# Side-chain changes in a minibinder for a Burkholderiales HNH endonuclease

The target was an HNH endonuclease from Burkholderiales.

Target sequence: MAAEWIKLRSGLDNLPKVWRIAKAVDLESETVVFHLYRLAGWFKQYGKYGKLKADLRTVNSFLHVSGFAEALRDVDWLRDHDGVLMLNGFCSVSATRKSLGREVRRRILEGASCAACGVTEDLVVDHVVPVVRGGSCEEENLQALCDPCNRAKGRKTMEEFLRGRHA

Starting binder: QKLGYLALVAFIRIAARRFKREIKESGSGGAAELKEKVKEKYIRLQRYFNGSFSPEEVEELDRLFDLLLD

Predicted structure:
């Protein structure tokens, strides 16, 4: 029942980074996006939370596209941390499994108010320290934010966000 | 195999938007030729999934292609 979620961003074909990848590997933008979906599928099937033990050659071999992994790395959409590849930038990865995340989300959001502004409506679960910045997926790193504050916080830590915005 | 299906859906939707934009900018001349080029690519990309889709899924994808590119 539990499912790990990897969702690709909408409008990818309009991003300059997709155009740069397309030029680097001599493919059209829609074909690049096609391969991004295939790569995400591979990470979902054989990896965990957008991470996979592999090297760049293995990625290119799976996709049958020479130079693709390097092009992704060059635009910061694929990161290599000690032999673990990590997807970044073109997709979002659920830090909490959807089925288990429902229970966790319910616990975090039940009776909650936005940690930044105090409203009680349109609350979402947010990482105090974003996963891309090394934040854990444990409940102690989770908080409630309203949708507007969540969008304004972006990839900042909660401390950075509050320091920059409120008095 | 949901992400393979979504890979083809994403290709079709993006290619259809480009197709419609190019026809609007240049007029309707050459639309059939452009559609056939897109269909050629679509068929080639299906081969990455060689037989992993059900006949129903293939029919749904083909119908989506025809709908969005015509």
């Amino acid at each position: 029942m539990a499912a790990e979620w990897i969702k690709l961003r909408s409008g990818l074909d309009n991003l300059p980074k997709v155009w740069r990848i397309a030029k680097a590997v001599d493919l059209e933008s829609e074909t690049v996006v096609f391969h991004l979906y295939r790569l995400a599928g591979w990470f979902k099937q054989y990896g965990k939370y957008g991470k996979l033990k592999a090297d760049l050659r293995t990625v290119n071999s799976f996709l049958h596209v020479s130079g693709f992994a390097e092009a992704l790395r060059d635009v910061d959409w694929l990161r290599d941390h000690d032999g673990v590849l990590m997807l970044n930038g073109f997709c979002s990865v659920s830090a909490t499994r959807k089925s288990l995340g429902r229970e966790v989300r319910r616990r975090i959001l039940e009776g909650a108010s936005c940690a930044a502004c105090g409203v009680t409506e349109d609350l979402v679960v947010d990482h105090v320290v974003p996963v891309v910045r090394g934040g854990s997926c444990e409940e102690e790193n989770l908080q409630a934010l309203c949708d507007p504050c969540n969008r304004a916080k972006g990839r900042k830590t909660m401390e950075e966000f509050l320091r920059g915005r409120h008095a | 195999q949901k992400l393979g299906y979504l890979a083809l859906v994403a290709f079709i939707r993006i290619a259809a938007r480009r197709f419609k934009r190019e026809i609007k900018e240049s007029g309707s001349g050459g639309a059939a030729e452009l559609k056939e080029k897109v269909k050629e690519k679509y068929i080639r990309l299906q081969r990455y999934f060689n037989g992993s889709f059900s006949p129903e899924e293939v029919e749904e994808l083909d119908r989506l292609f025809d709908l969005l590119l015509d």

All structures and binding outcomes here are computed predictions, and none was measured experimentally.

## 1. I14R+L45N

I14, in the binder's first helix, lay against target D13, E30 and V33, while L45, in its second helix, touched target F34. For the I14R+L45N variant, predicted binding deteriorated sharply relative to the baseline, meaning the best design so far. No reliable bound arrangement emerged. Replacing greasy side chains with polar ones probably cost hydrophobic packing, though either change could have been responsible.

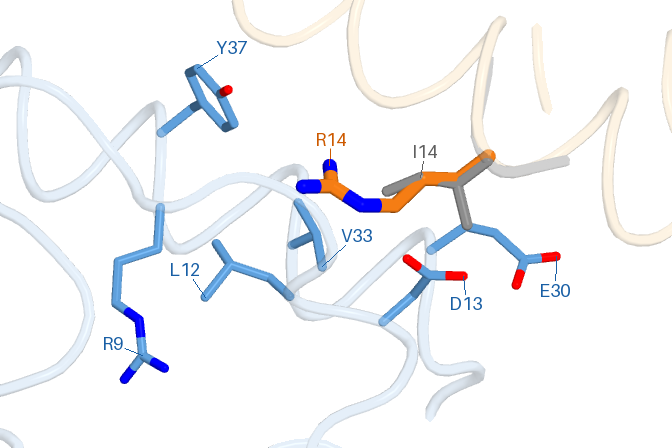
I14R laid onto the earlier pose near target D13, E30 and V33, with the old side chain gray, the new one orange and target residues blue. Here and below, any dashes link polar atoms that lie close in one sampled model; a bond that most other predictions lack is treated as absent in the text.

## 2. L3Y+A15N

In the binder's first helix, L3 rested on target G41 and K44, and A15 only grazed target E30. Once L3Y+A15N was made, the modelled interaction was badly undermined, and the binder had no dependable placement. Both side chains grew, so crowding was plausible, but this pair alone could not show where.

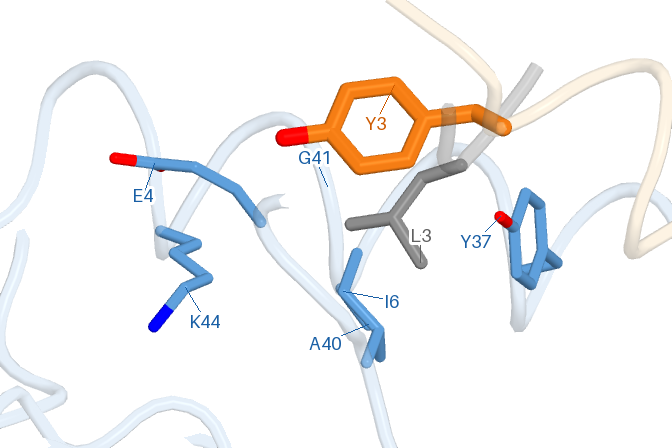
L3Y near target I6, Y37, G41 and K44.

## 3. R44Q

Binder R44, in the second helix, had no lasting contact with the target. R44Q strengthened predicted binding and became the baseline.

Q44 stayed off the target too, but other binder residues adjusted. F11 picked up target T31, A15 settled against target E30, and Y48 hydrogen-bonded to the backbone of target L63. Binder K41 lost its packing and salt bridge with target E28. The benefit was presumably indirect, perhaps a small shift in how the helices sat.

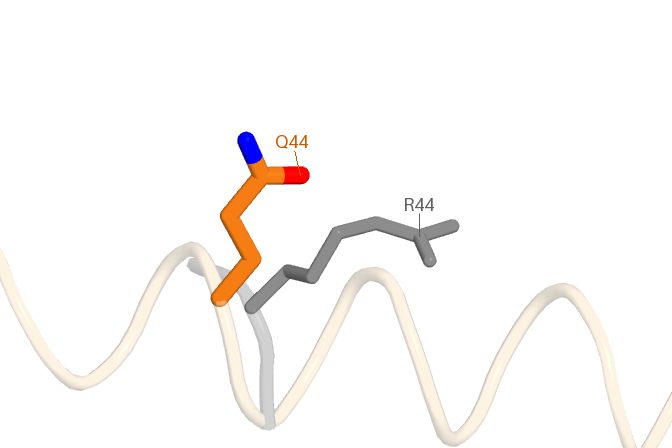
R44Q, with no target residue close enough to draw.

## 4. L8W

Binder L8, in the first helix, leaned on the ring of target F34. According to the prediction, the L8W variant bound far worse than the baseline, with no convincing pose. Tryptophan is also hydrophobic, so its bulky, rigid ring was the likelier problem.

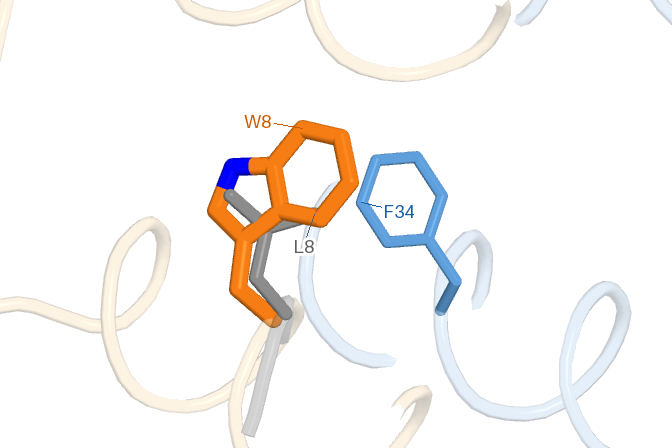
L8W beside target F34.

## 5. L3I

In the baseline, binder L3 touched target G41. For the L3I variant, predicted binding persisted about unchanged, and leucine stayed. Isoleucine reached target Y37 as well as G41, but a side chain of the same size and greasiness apparently offered little extra.

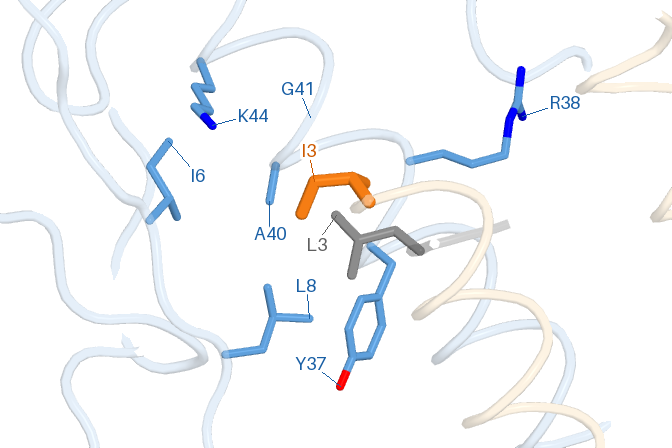
L3I near target Y37 and G41.

## 6. A10P

Binder A10 sat against target Y37, midway along the first helix. Once A10P was made, the computed interaction was severely undermined, and no trustworthy complex formed. Proline lacks the amide hydrogen needed for helical hydrogen bonding, so it probably distorted the helix carrying much of the interface.

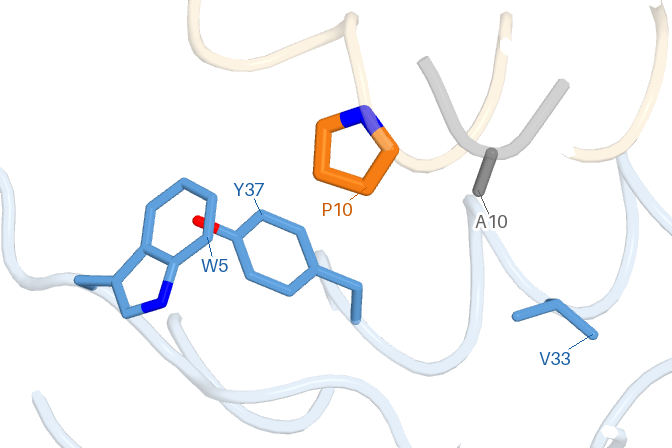
A10P near target V33 and Y37.

## 7. L6V+A7Y

Binder L6 touched target Y37, and its neighbor A7 nestled against target F34 and Y37. L6V+A7Y greatly weakened predicted binding, leaving the pose uncertain. Tyrosine may not have fitted where a methyl group met those rings, while valine is shorter than leucine and less comfortable in a helix. Their effects could not be separated.

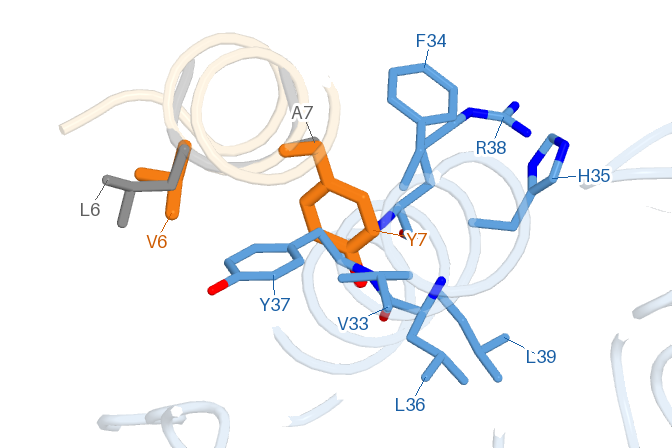
A7Y from L6V+A7Y, laid onto the earlier pose near target F34, Y37 and R38.

## 8. L3R+F11L

Binder L3 contacted target G41, and F11, further along the same helix, lay over target E30 and T31. According to the prediction, the L3R+F11L variant bound much worse than the baseline and found no settled position. Arginine may have been repelled by nearby target K44, or leucine may have covered too little of the surface that phenylalanine had occupied.

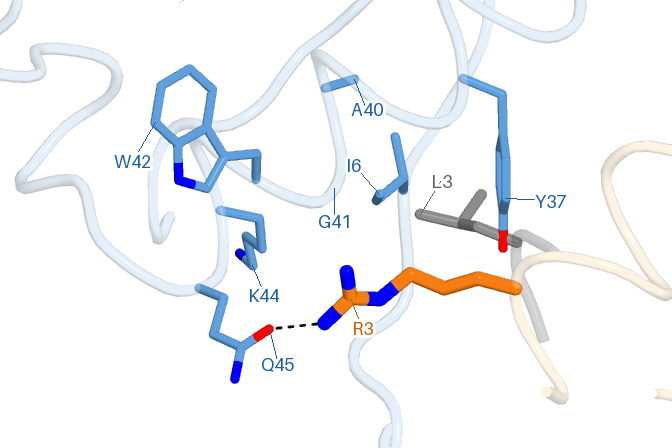
L3R near target G41, K44 and Q45.

## 9. L45Q

Binder L45 met target F34 from the second helix. For the L45Q variant, predicted binding deteriorated greatly.

Q45 still touched F34, and binder K41 regained its salt bridge with target E28, but binder Y48 lost its hydrogen bond to the backbone of target L63. A polar amide was probably a poor substitute for leucine against an aromatic ring, which would also fit the earlier result involving L45N.

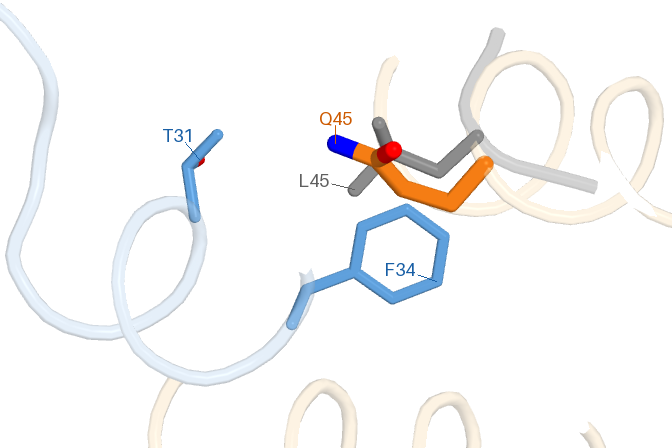
L45Q near target T31 and F34.

## 10. R18M

Binder R18, in the first helix, lay against target E28 and formed salt bridges with both E28 and E30. Once R18M was made, the modelled interaction was heavily undermined, with no reliable docking. Methionine is long and flexible but uncharged, suggesting that this acidic patch needed a positive partner.

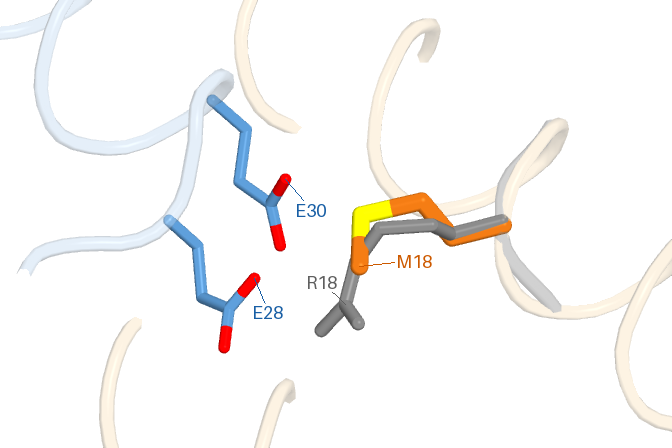
R18M laid onto the earlier pose near target E28 and E30.

## 11. L3N+Y48Q

Binder L3 touched target G41. Binder Y48, in the second helix, spread across target F34, H35, R38 and H64 and hydrogen-bonded to the L63 backbone. L3N+Y48Q left predicted binding roughly unchanged and was not carried forward.

N3 still touched G41, while Q48 traded the tyrosine's contacts for a hydrogen bond to target R38. That bond may have compensated, or the two changes may have offset each other. Either way, tyrosine at 48 was not indispensable in the model.

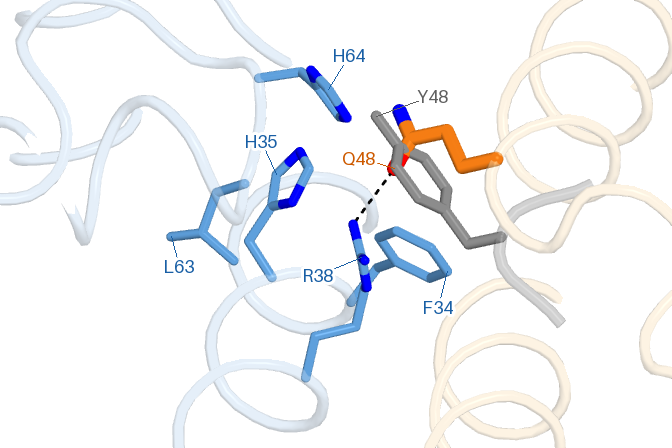
Y48Q near target F34, H35, R38, L63 and H64.

## 12. L3Y

Binder L3, still resting on target G41, was this time changed alone. According to the prediction, the L3Y variant bound better than the baseline, which it replaced.

Y3 packed against target I6, A40, G41 and K44 and hydrogen-bonded to the I6 backbone. Glycine's lack of a side chain probably left room for the ring, letting its hydroxyl reach further than leucine, isoleucine or asparagine could. The gain came despite binder F11 losing target T31 and binder R18 losing target E28. It also cast suspicion on A15N in variant 2, although that design lacked R44Q.

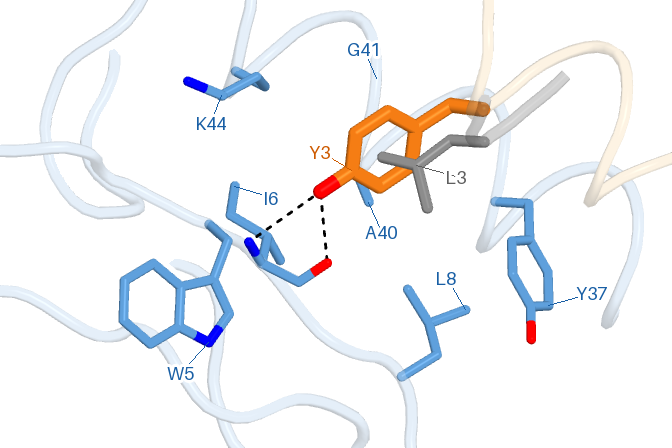
L3Y near target I6, A40, G41 and K44.

## 13. L8E+Y48L

Binder L8 and Y48 both touched target F34, and Y48 also reached target H35, R38, H64 and the L63 backbone. For the L8E+Y48L variant, predicted binding deteriorated steeply, and no credible pose remained. Glutamate placed a charge beside a hydrophobic ring, while leucine at 48 could form neither tyrosine's hydrogen bond nor glutamine's. Either could have contributed.

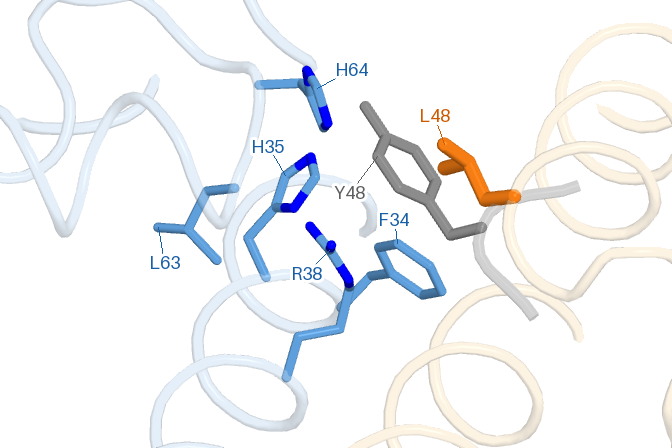
Y48L laid onto the earlier pose near target F34, H35, R38 and H64.

## 14. A7Q+I14W

Binder A7 sat against target F34 and Y37, and binder I14 against target D13, E30 and V33. Once A7Q+I14W was made, the predicted interaction was deeply undermined, with no well-defined complex. Both changes added bulk on the contact face of the first helix, which may have held it away from the target. Neither was tested alone.

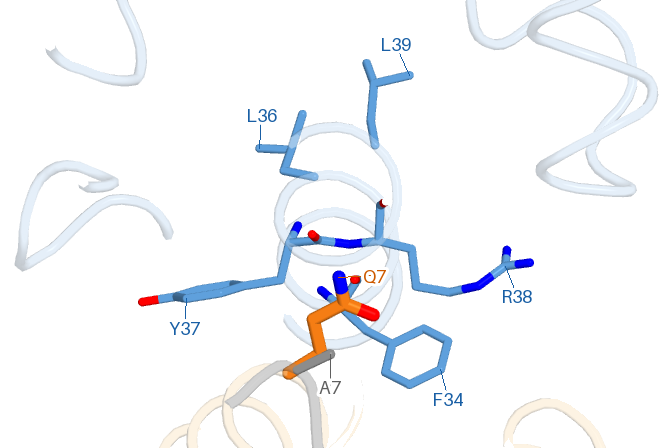
A7Q laid onto the earlier pose near target F34, Y37 and R38.

## 15. R18Y

At this point, binder R18 had a salt bridge with target E30. R18Y drastically weakened predicted binding, and the binder's placement became unreliable. Tyrosine can donate a hydrogen bond but has no positive charge. Together with R18M, this pointed to charge pairing as arginine's likely contribution.

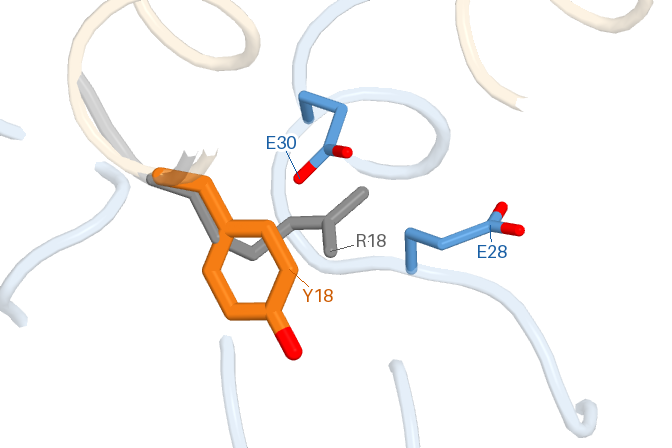
R18Y laid onto the earlier pose near target E28 and E30.

## 16. Y5F

Binder Y5 belonged to the first helix but made no persistent target contact. According to the prediction, the Y5F variant bound about as well as the baseline, so tyrosine remained. F5 did not engage the target either, and the missing hydroxyl apparently had no role in the interface.

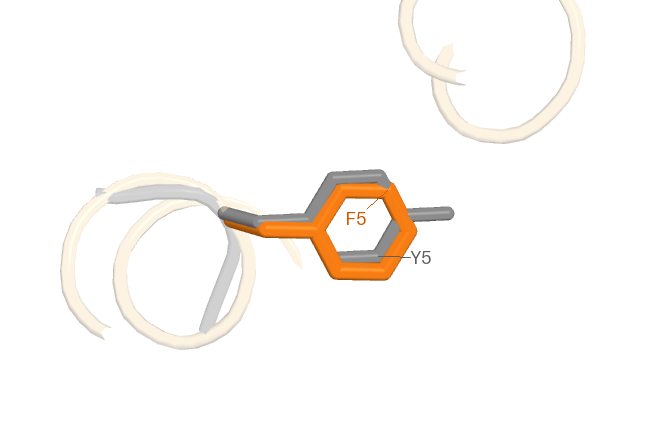
Y5F, with no target residue close enough to draw.

## 17. F49W

Binder F49, in the second helix, lay against target F34 and R38. For the F49W variant, predicted binding deteriorated, though less severely than with L8W. W49 touched the same residues, so the contacts did not explain the drop. The larger ring may simply have fitted less well.

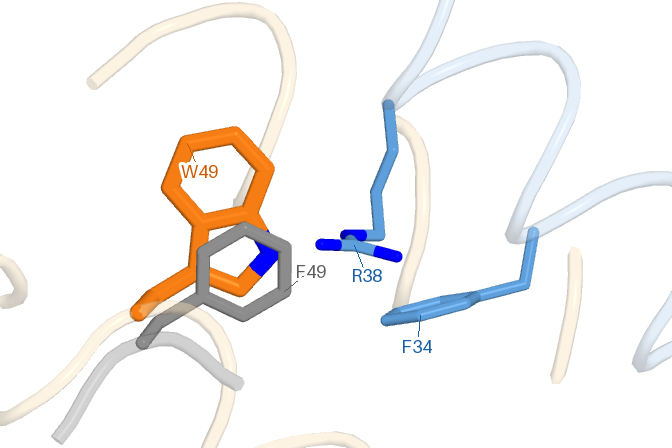
F49W beside target F34 and R38.

## 18. R17K+V38I

Binder R17, in the first helix, formed a salt bridge with target D13, while V38, in the second, had no regular target contact. Once R17K+V38I was made, the modelled interaction was strengthened, and both changes joined the baseline.

K17 kept the salt bridge, and I38 stayed clear of the target. Lysine may have suited the spacing to D13, or isoleucine may have improved packing within the binder, but the contacts offered no explanation and neither change could be credited alone.

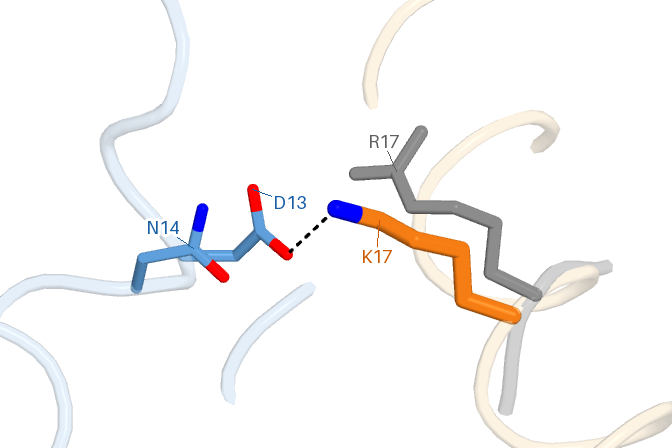
R17K near target D13 and N14.

## 19. K41R

Binder K41, in the second helix, only brushed target L27, E28 and T31. K41R left predicted binding essentially unchanged and was not kept. R41 formed a salt bridge with target E28, and binder L45 gained contact with target T31. As in variants 3 and 9, a bridge from position 41 did not go with better predicted binding, perhaps because water competed for these charges.

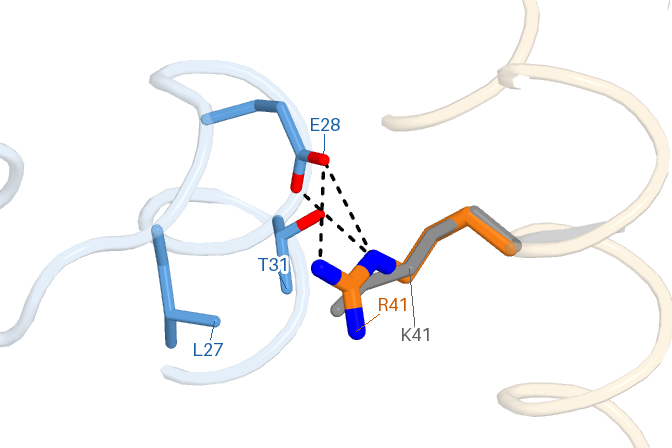
K41R near target L27, E28 and T31, with the old binder laid onto the new pose.

## What this target wants from a binder

The best design was variant 18, carrying L3Y+R17K+V38I+R44Q. Its predicted binding was far better than the starting binder's, and its interface was modelled with confidence.

Final binder: QKYGYLALVAFIRIAAKRFKREIKESGSGGAAELKEKIKEKYIQLQRYFNGSFSPEEVEELDRLFDLLLD

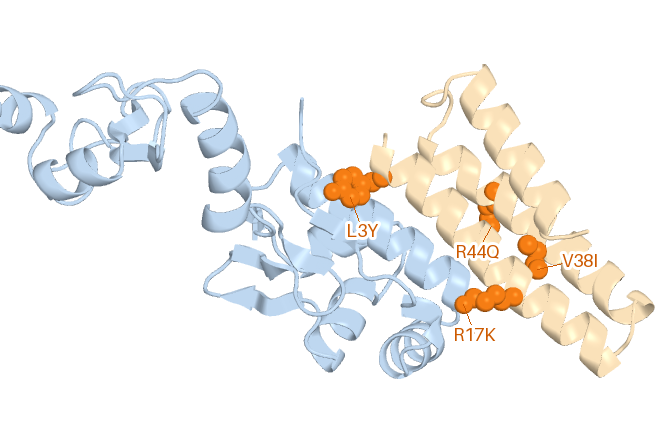
The final complex, with the target pale blue, the binder pale orange and side chains that differ from the start as orange spheres.

The predictions favored a close hydrophobic fit around target F34 and Y37, supplied by binder L6, A7, L8, A10, L45 and F49. Leucine suited positions 8 and 45, and phenylalanine suited 49. Binder F11, I14 and A15 covered the area around target E30. Evidence for keeping 6, 11 and 14 as they were, and 7 and 15 small, came only from paired changes.

Position 3 had room to grow, and tyrosine did best there, lying over target G41 and hydrogen-bonding to the backbone of target I6. Further along that helix, the predictions favored positive residues facing the target's acids: K17 opposite D13 and, especially, R18 opposite E30. Binder Y48 made broad contacts, although glutamine was tolerated alongside L3N. Away from the target, Q44 helped, and I38 came as part of a favorable pair.

The predictions argued against tryptophan at 8 or 49, a polar residue at 45, proline within the first helix and loss of the charge at 18. They showed no clear reward for adding a salt bridge from position 41 to target E28.